A nanobody against a Cetobacterium DUF1934 domain-containing protein

The starting design is a nanobody (VHH) of 113 residues that rests mainly on strands and neighboring loops of its target, a DUF1934 domain-containing protein from Cetobacterium. All structures and outcomes here are model predictions, and none has been checked by experiment.

Target sequence: MIKLKIDSIDKFGERTIEEVEAIKIEEHNSIIYRYSNEYGKTMMRISEKLIEIIRTGEIESSQIIIEGETTDFIYKTPYIHATFQLYTKKVEYKEKELTIYYSIYDNNVEINKLKIRVRELSNEIIN

Starting nanobody: EVQLVESGGGVVQPGGSLRLSCVASRIIVSFSMMAWYRQTPGNQRDWLATITTGGTLEYADSVKGRFTVSRDNAKNTVYLQMNSLRPEDTALYYCRDKFIGYWGQGTLVTVSS

Numbering runs sequentially along each chain, without an antibody scheme. The binder's CDR1 lies along target Y75 and the loops around it, while CDR2 meets target E38 and Y39. CDR3 sets F99, I100 and Y102 against a largely hydrophobic surface that includes target F73, Y75 and F84. Binder R26, R96 and K98 form salt bridges, and framework residues reach target F12 and E14. Each step swaps one or two binder residues and is compared with the working design, the best so far.

The first swap is S32K in CDR1, where serine only grazes target Y39. The result is a predicted loss, and the starting design stays. The variant has no reliable placement on the target, so its contacts cannot be read. One possibility is that a long side chain is hard to accommodate here.

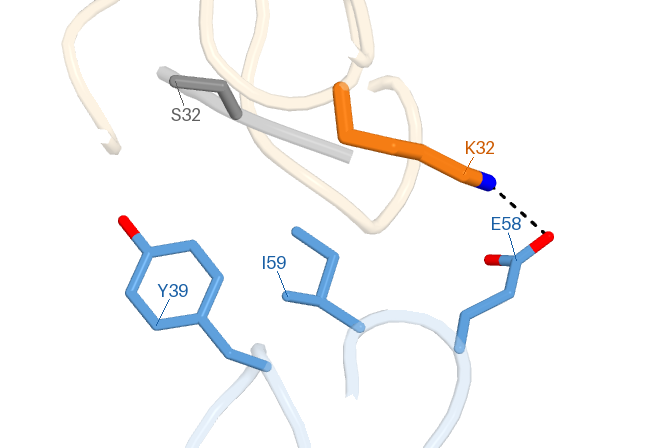
S32K near target Y39, E58 and I59, with the old side chain gray, the new one orange and target residues blue. Only one of the repeated predictions is pictured each time, with dashes for its possible hydrogen bonds; only those that persist from model to model count as bonds in the text.

Next comes F99Y in CDR3. The phenylalanine sits against target Y39, R55, I59, S61 and Y75. This swap is favored by the calculation, and Y99 enters the working design. Tyrosine still presses against target Y39, R55 and Y75, and adds a hydrogen bond to S61. It probably suits the site because it preserves the ring while offering a hydroxyl to a polar neighbor.

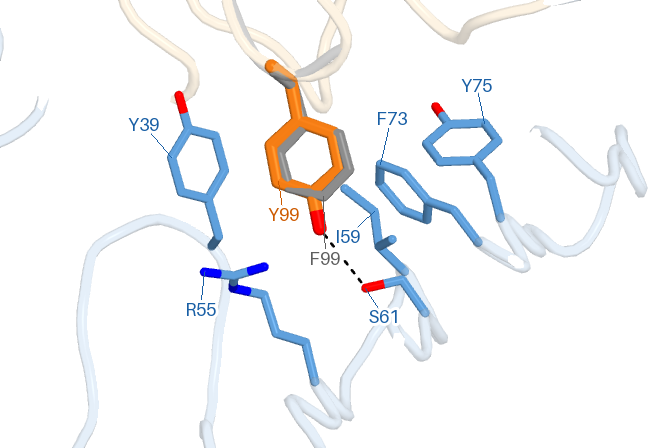
F99Y among target Y39, R55, I59, S61, F73 and Y75.

G101P replaces a CDR3 glycine that lightly brushes target I111 and N112. Predicted affinity is far lower, and the swap is set aside. Proline restricts the backbone much more than glycine does, but with the complex uncertain, no contact explains why this variant suffers.

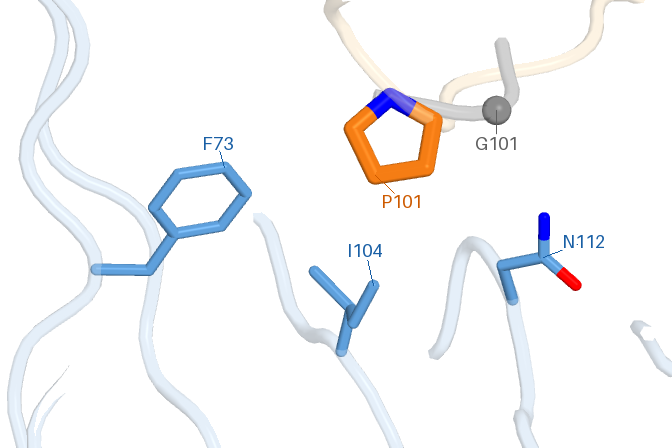
G101P with target F73, I104 and N112.

I27K and F31D are tried together in CDR1. I27 leans on target Y75, and F31 covers target E58, I59, T77 and P78. The pair ranks worse, and no dependable binding geometry emerges. Both swaps put charge where there was nonpolar packing, and aspartate could also be repelled by target E58, but their effects cannot be separated.

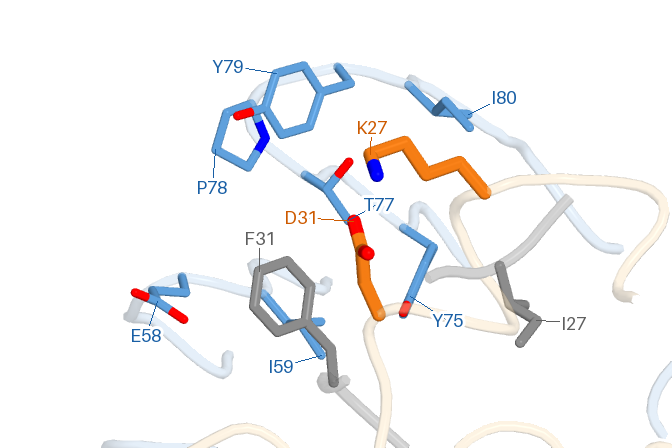
I27K and F31D with target E58, I59, Y75 and T77 to I80.

S32Y puts an aromatic ring in place of the serine at the edge of target Y39. It brings a large predicted loss, with the binder's position unresolved. Lysine and tyrosine differ in chemistry but both outsize serine, which suggests limited room.

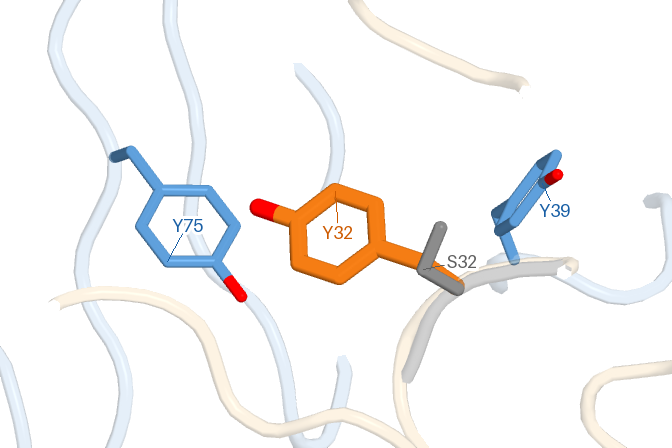
S32Y laid onto the earlier design's pose, beside target Y39 and Y75.

The next step combines T52K and Y99I. T52, in CDR2, has only marginal contact with target E38, whereas Y99 lies against target Y39, R55 and Y75 and hydrogen bonds to S61. The combination is computed to be strongly unfavorable and yields no trustworthy complex. Isoleucine lacks both ring and hydroxyl, a plausible cost, though the lysine may contribute.

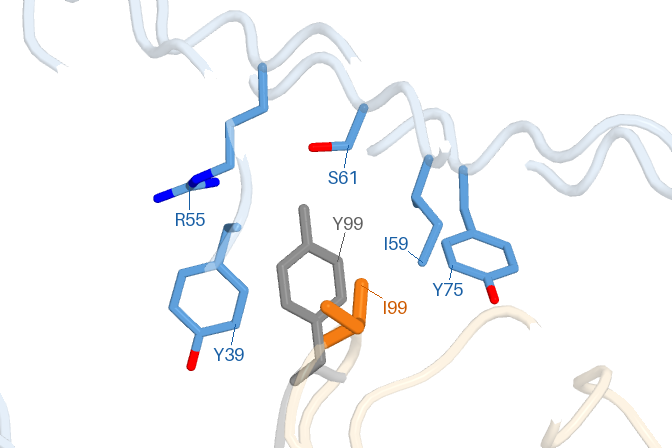
Y99I among target Y39, R55, I59, S61 and Y75.

I27W enlarges the CDR1 side chain that rests on target Y75. The variant ranks far worse, and the model cannot settle where it sits. Tryptophan is also hydrophobic, so the trouble may be shape: a broad, rigid indole need not fit where a compact, branched group does.

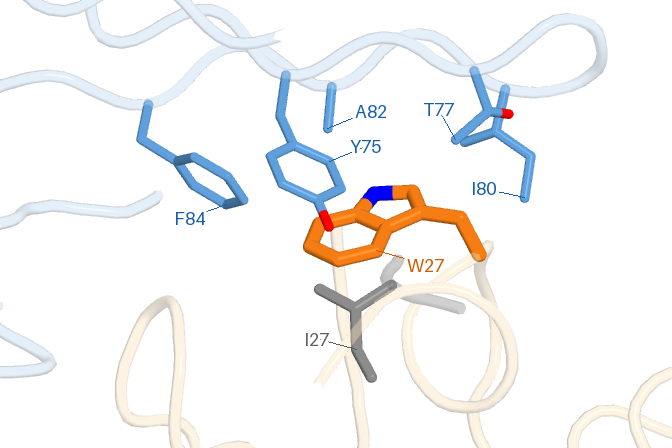
I27W with target Y75, T77, I80, A82 and F84.

R26F and K98H change two basic residues, which form salt bridges with target D106 and E14 respectively. The calculation strongly disfavors the pair, and its docking is uncertain. Phenylalanine is uncharged and histidine mostly so at neutral pH, so lost charge pairing is a reasonable guess, without showing which site matters more.

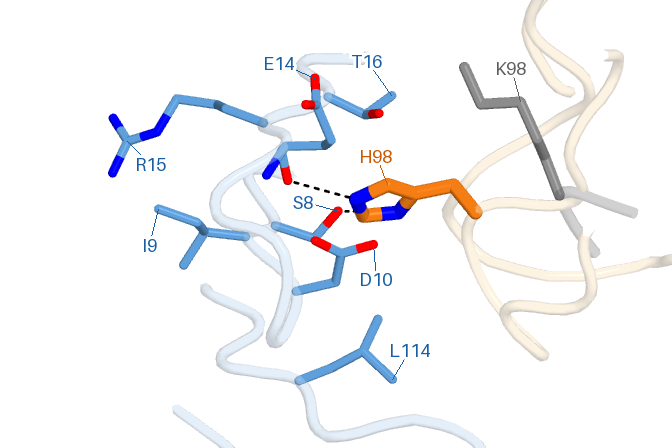
K98H near target S8 to D10, E14 to T16, and L114.

Y99D exchanges the tyrosine that touches target Y39, R55 and Y75 and bonds to S61 for a short acid. Predicted affinity is much lower, and no clear arrangement is found. Aspartate might in principle pair with target R55, but that prospect apparently does not replace a ring's packing.

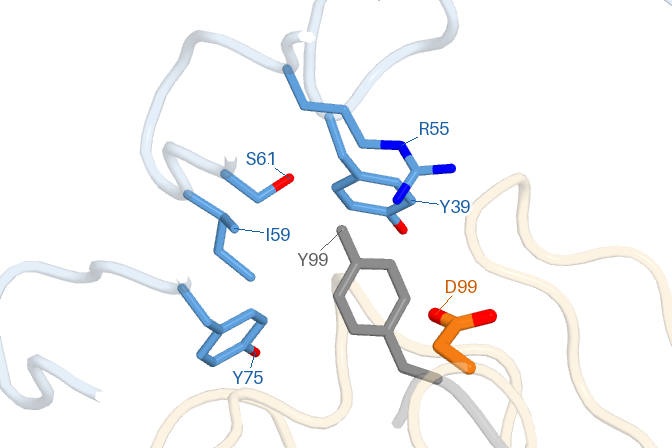
Y99D with target Y39, R55, I59, S61 and Y75.

I27L and I100V are both conservative swaps. I27 contacts target Y75, while I100 nestles against target F73, Y75 and F84 and makes a backbone hydrogen bond to N112. Together they give a large predicted loss and an ill-defined complex. Leucine moves a branch point and valine removes a carbon, so one or both sites may depend on isoleucine's exact shape.

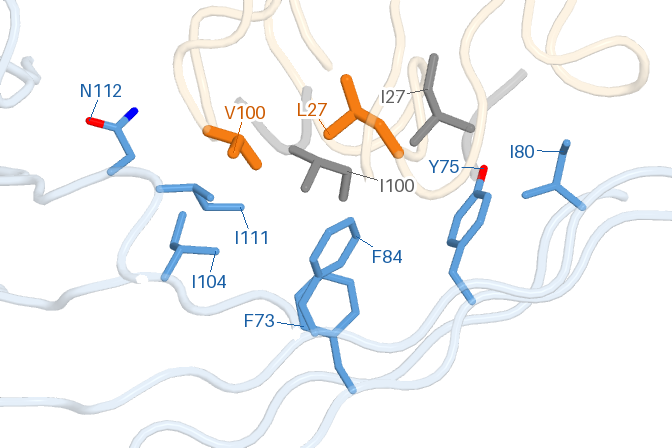
I27L and I100V with target F73, Y75, I80, F84, I104, I111 and N112.

I28V shortens a CDR1 residue that touches target T77, Y79 and I80 and forms a backbone hydrogen bond to Y75. The ranking is essentially unchanged, and the working design keeps I28. Valine retains all these contacts, suggesting that isoleucine's extra carbon adds little here.

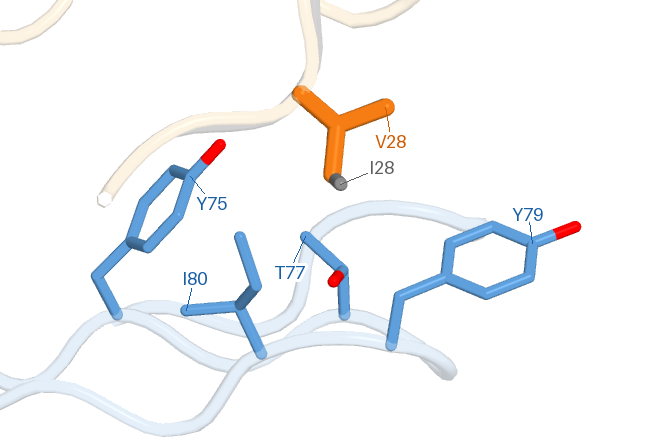
I28V against target Y75, T77, Y79 and I80.

S32K and T52K now appear together, replacing small residues that skim target Y39 and E38 respectively. The pair is computed to be unfavorable and cannot be placed reliably. S32K was already a predicted loss alone, so this says little about T52K, beyond that a lysine near acidic target E38 does not rescue it.

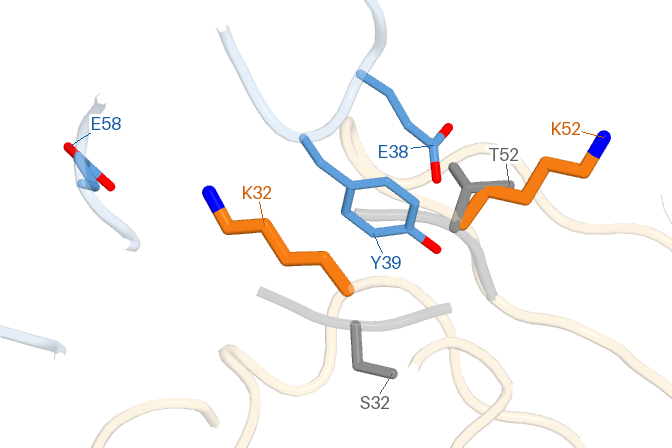
S32K and T52K laid onto the earlier design's pose, near target E38, Y39 and E58.

Y99M and G101N alter two CDR3 positions: the tyrosine held by target Y39, R55, S61 and Y75, and the glycine just touching target I111 and N112. This variant ranks far worse, with no convincing docked structure. Methionine offers neither a flat ring nor a hydroxyl, which could account for the result, but asparagine's share is unknown.

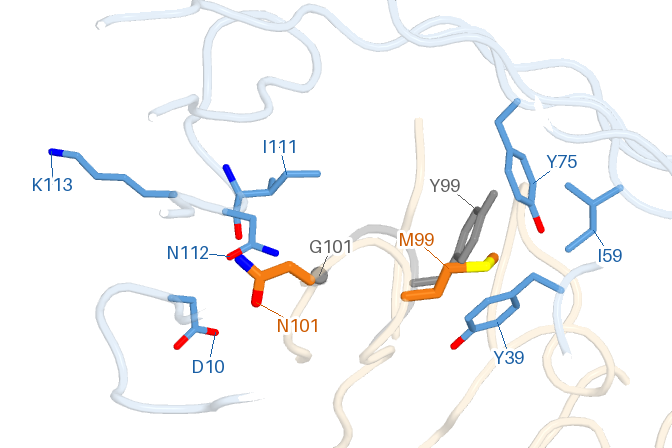
Y99M and G101N laid onto the earlier design's pose, with target D10, Y39, I59, Y75 and I111 to K113.

Y99W puts a larger aromatic in place of the tyrosine that meets target Y39, R55, Y75 and S61. It is heavily disfavored by the calculation, and its orientation remains in doubt. Taken with the other variants here, this suggests a site sized for a single ring, with tyrosine's hydroxyl well placed for target S61.

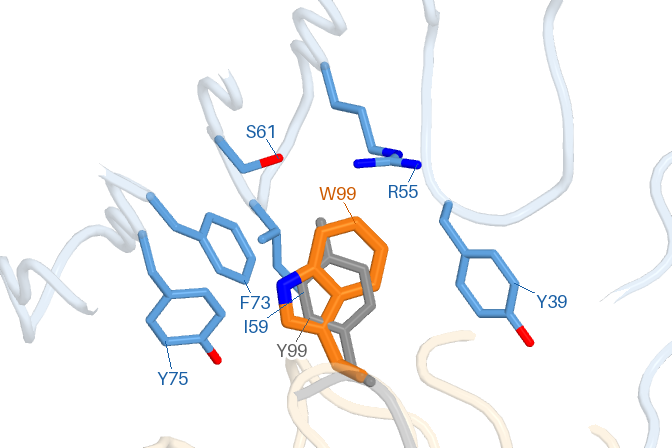
Y99W among target Y39, R55, I59, S61, F73 and Y75.

In F31R with K98R, the old phenylalanine lies on target E58, I59, T77 and P78, and the old lysine pairs with target E14. A large predicted loss follows, without a dependable pose. K98R preserves charge, so losing the aromatic at 31 is the more obvious suspect, although arginine's different shape at 98 could also matter.

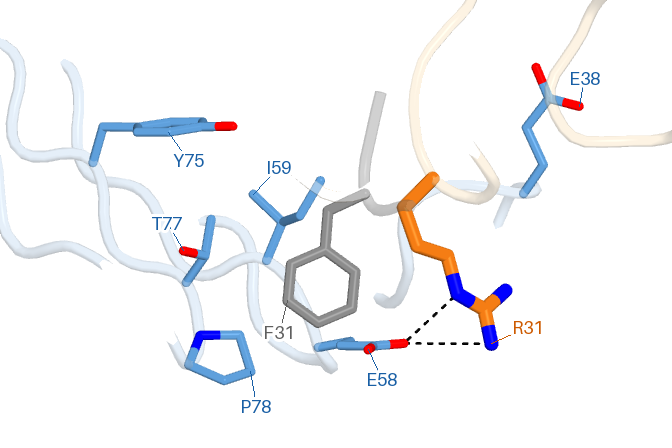
F31R with target E38, E58, I59, Y75, T77 and P78.

R26H and I27V change CDR1 neighbors, one salt-bridged to target D106 and the other resting on target Y75. Predicted affinity falls sharply, and the binding mode is unclear. Histidine is a poor substitute for arginine's reach and charge, and valine offers less packing surface. Either could be responsible.

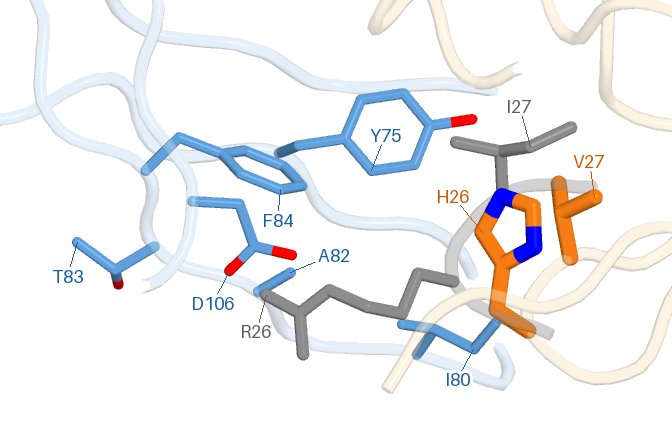
R26H and I27V with target Y75, I80, A82 to F84, and D106.

Y102L replaces a CDR3 tyrosine that lies against target F84, D106 and I111 and hydrogen bonds to D106. The swap is a large predicted gain, and L102 joins Y99 in the working design. Leucine itself touches only target I111, but binder framework residue V2 now packs against target F84 and D106 and makes a backbone hydrogen bond to D106. The smaller side chain probably lets the nanobody's N-terminus settle onto the target. A residue can thus make good contacts and still stand in the way of better ones.

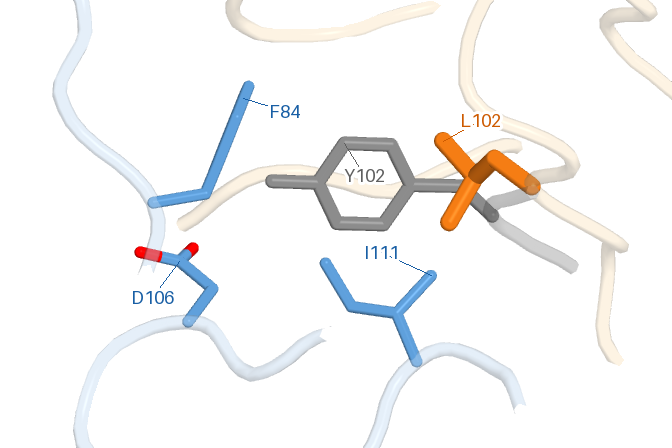
Y102L beside target F84, D106 and I111.

I27S and F31S put small polar residues into CDR1. I27 still contacts target Y75, and F31 now lies against target E58, I59, T77 and Y79. The double swap ranks far worse, leaving the complex poorly defined. Removing so much nonpolar surface likely weakens the loop's predicted hold, though neither swap is isolated.

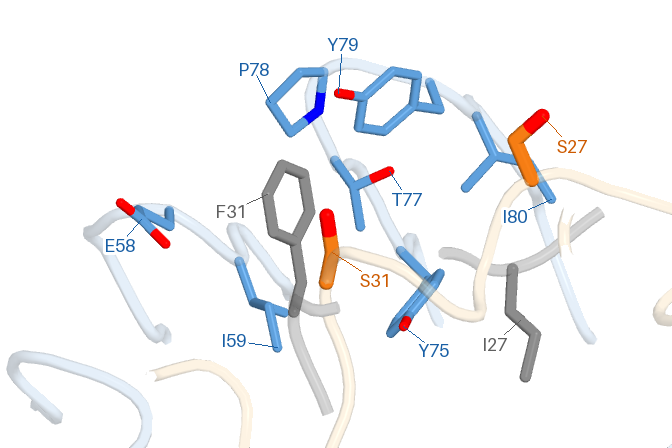
I27S and F31S with target E58, I59, Y75 and T77 to I80.

R96F is paired with G101P in CDR3. In the working design, R96 lies against target E14 and forms a salt bridge with it, while G101 makes a backbone hydrogen bond to target N112. The pair is computed to be strongly favorable, and both swaps are carried forward. F96 packs against target E14 without the salt bridge. P101 keeps the bond to target N112 and adds contact with L114, while binder T53 loses its packing on target E38.

Proline may stiffen the loop in a useful shape and supply nonpolar contact. Yet G101P alone was a large predicted loss earlier, so its effect appears to depend on its surroundings, perhaps L102, F96 or both. R96F is never tried alone, so the credit cannot be divided.

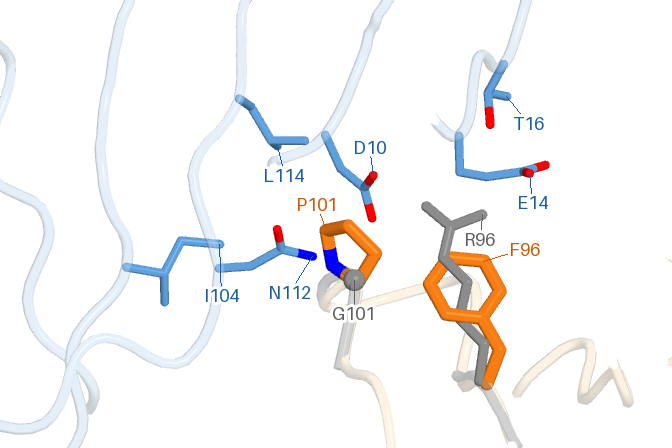
R96F and G101P with target D10, E14, T16, I104, N112 and L114.

The best design overall carries R96F, F99Y, G101P and Y102L. It ranks far better than the start, and its interface is predicted with confidence.

Final nanobody: EVQLVESGGGVVQPGGSLRLSCVASRIIVSFSMMAWYRQTPGNQRDWLATITTGGTLEYADSVKGRFTVSRDNAKNTVYLQMNSLRPEDTALYYCFDKYIPLWGQGTLVTVSS

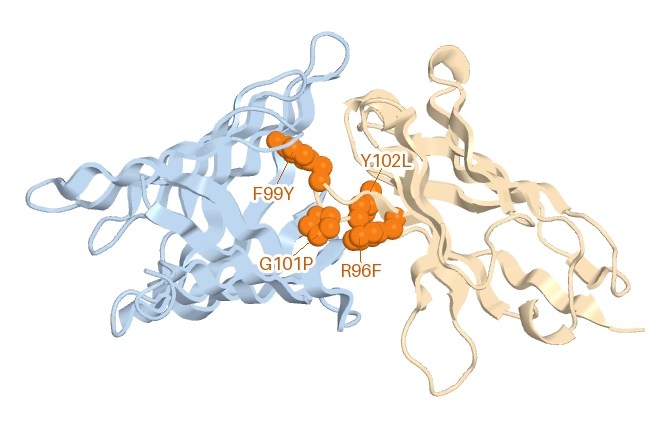
The whole final complex, with the target pale blue, the binder pale orange and the side chains that differ from the start as orange spheres.

The predictions favor a binder that covers the target's hydrophobic surface with closely fitting side chains. In CDR3, that means tyrosine at 99, lying against target Y39 and Y75 and bonding to S61, and isoleucine at 100 against target F73, Y75 and F84. Leucine at 102 appears to leave room for binder V2 to reach target F84 and D106. With that leucine present, F96 and P101 are favored as a pair, meeting target E14, N112 and L114.

In CDR1, the calculations support keeping R26 opposite target D106, I27 on target Y75 and F31 against target I59 and T77, though the evidence for R26 and F31 comes only from double swaps. Position 28 accepts isoleucine or valine, with its backbone bonding to target Y75. Binder M33 and T53 contact target Y39, and framework Y37, R45 and W103 cover the region of target D10, F12 and E14, but none of these is varied.

The predictions argue against long or bulky side chains at 32, tryptophan at 27 or 99, loss of the ring at 99, and charged or small polar residues at 27 and 31 together. On this target, they favor fit over added size or charge.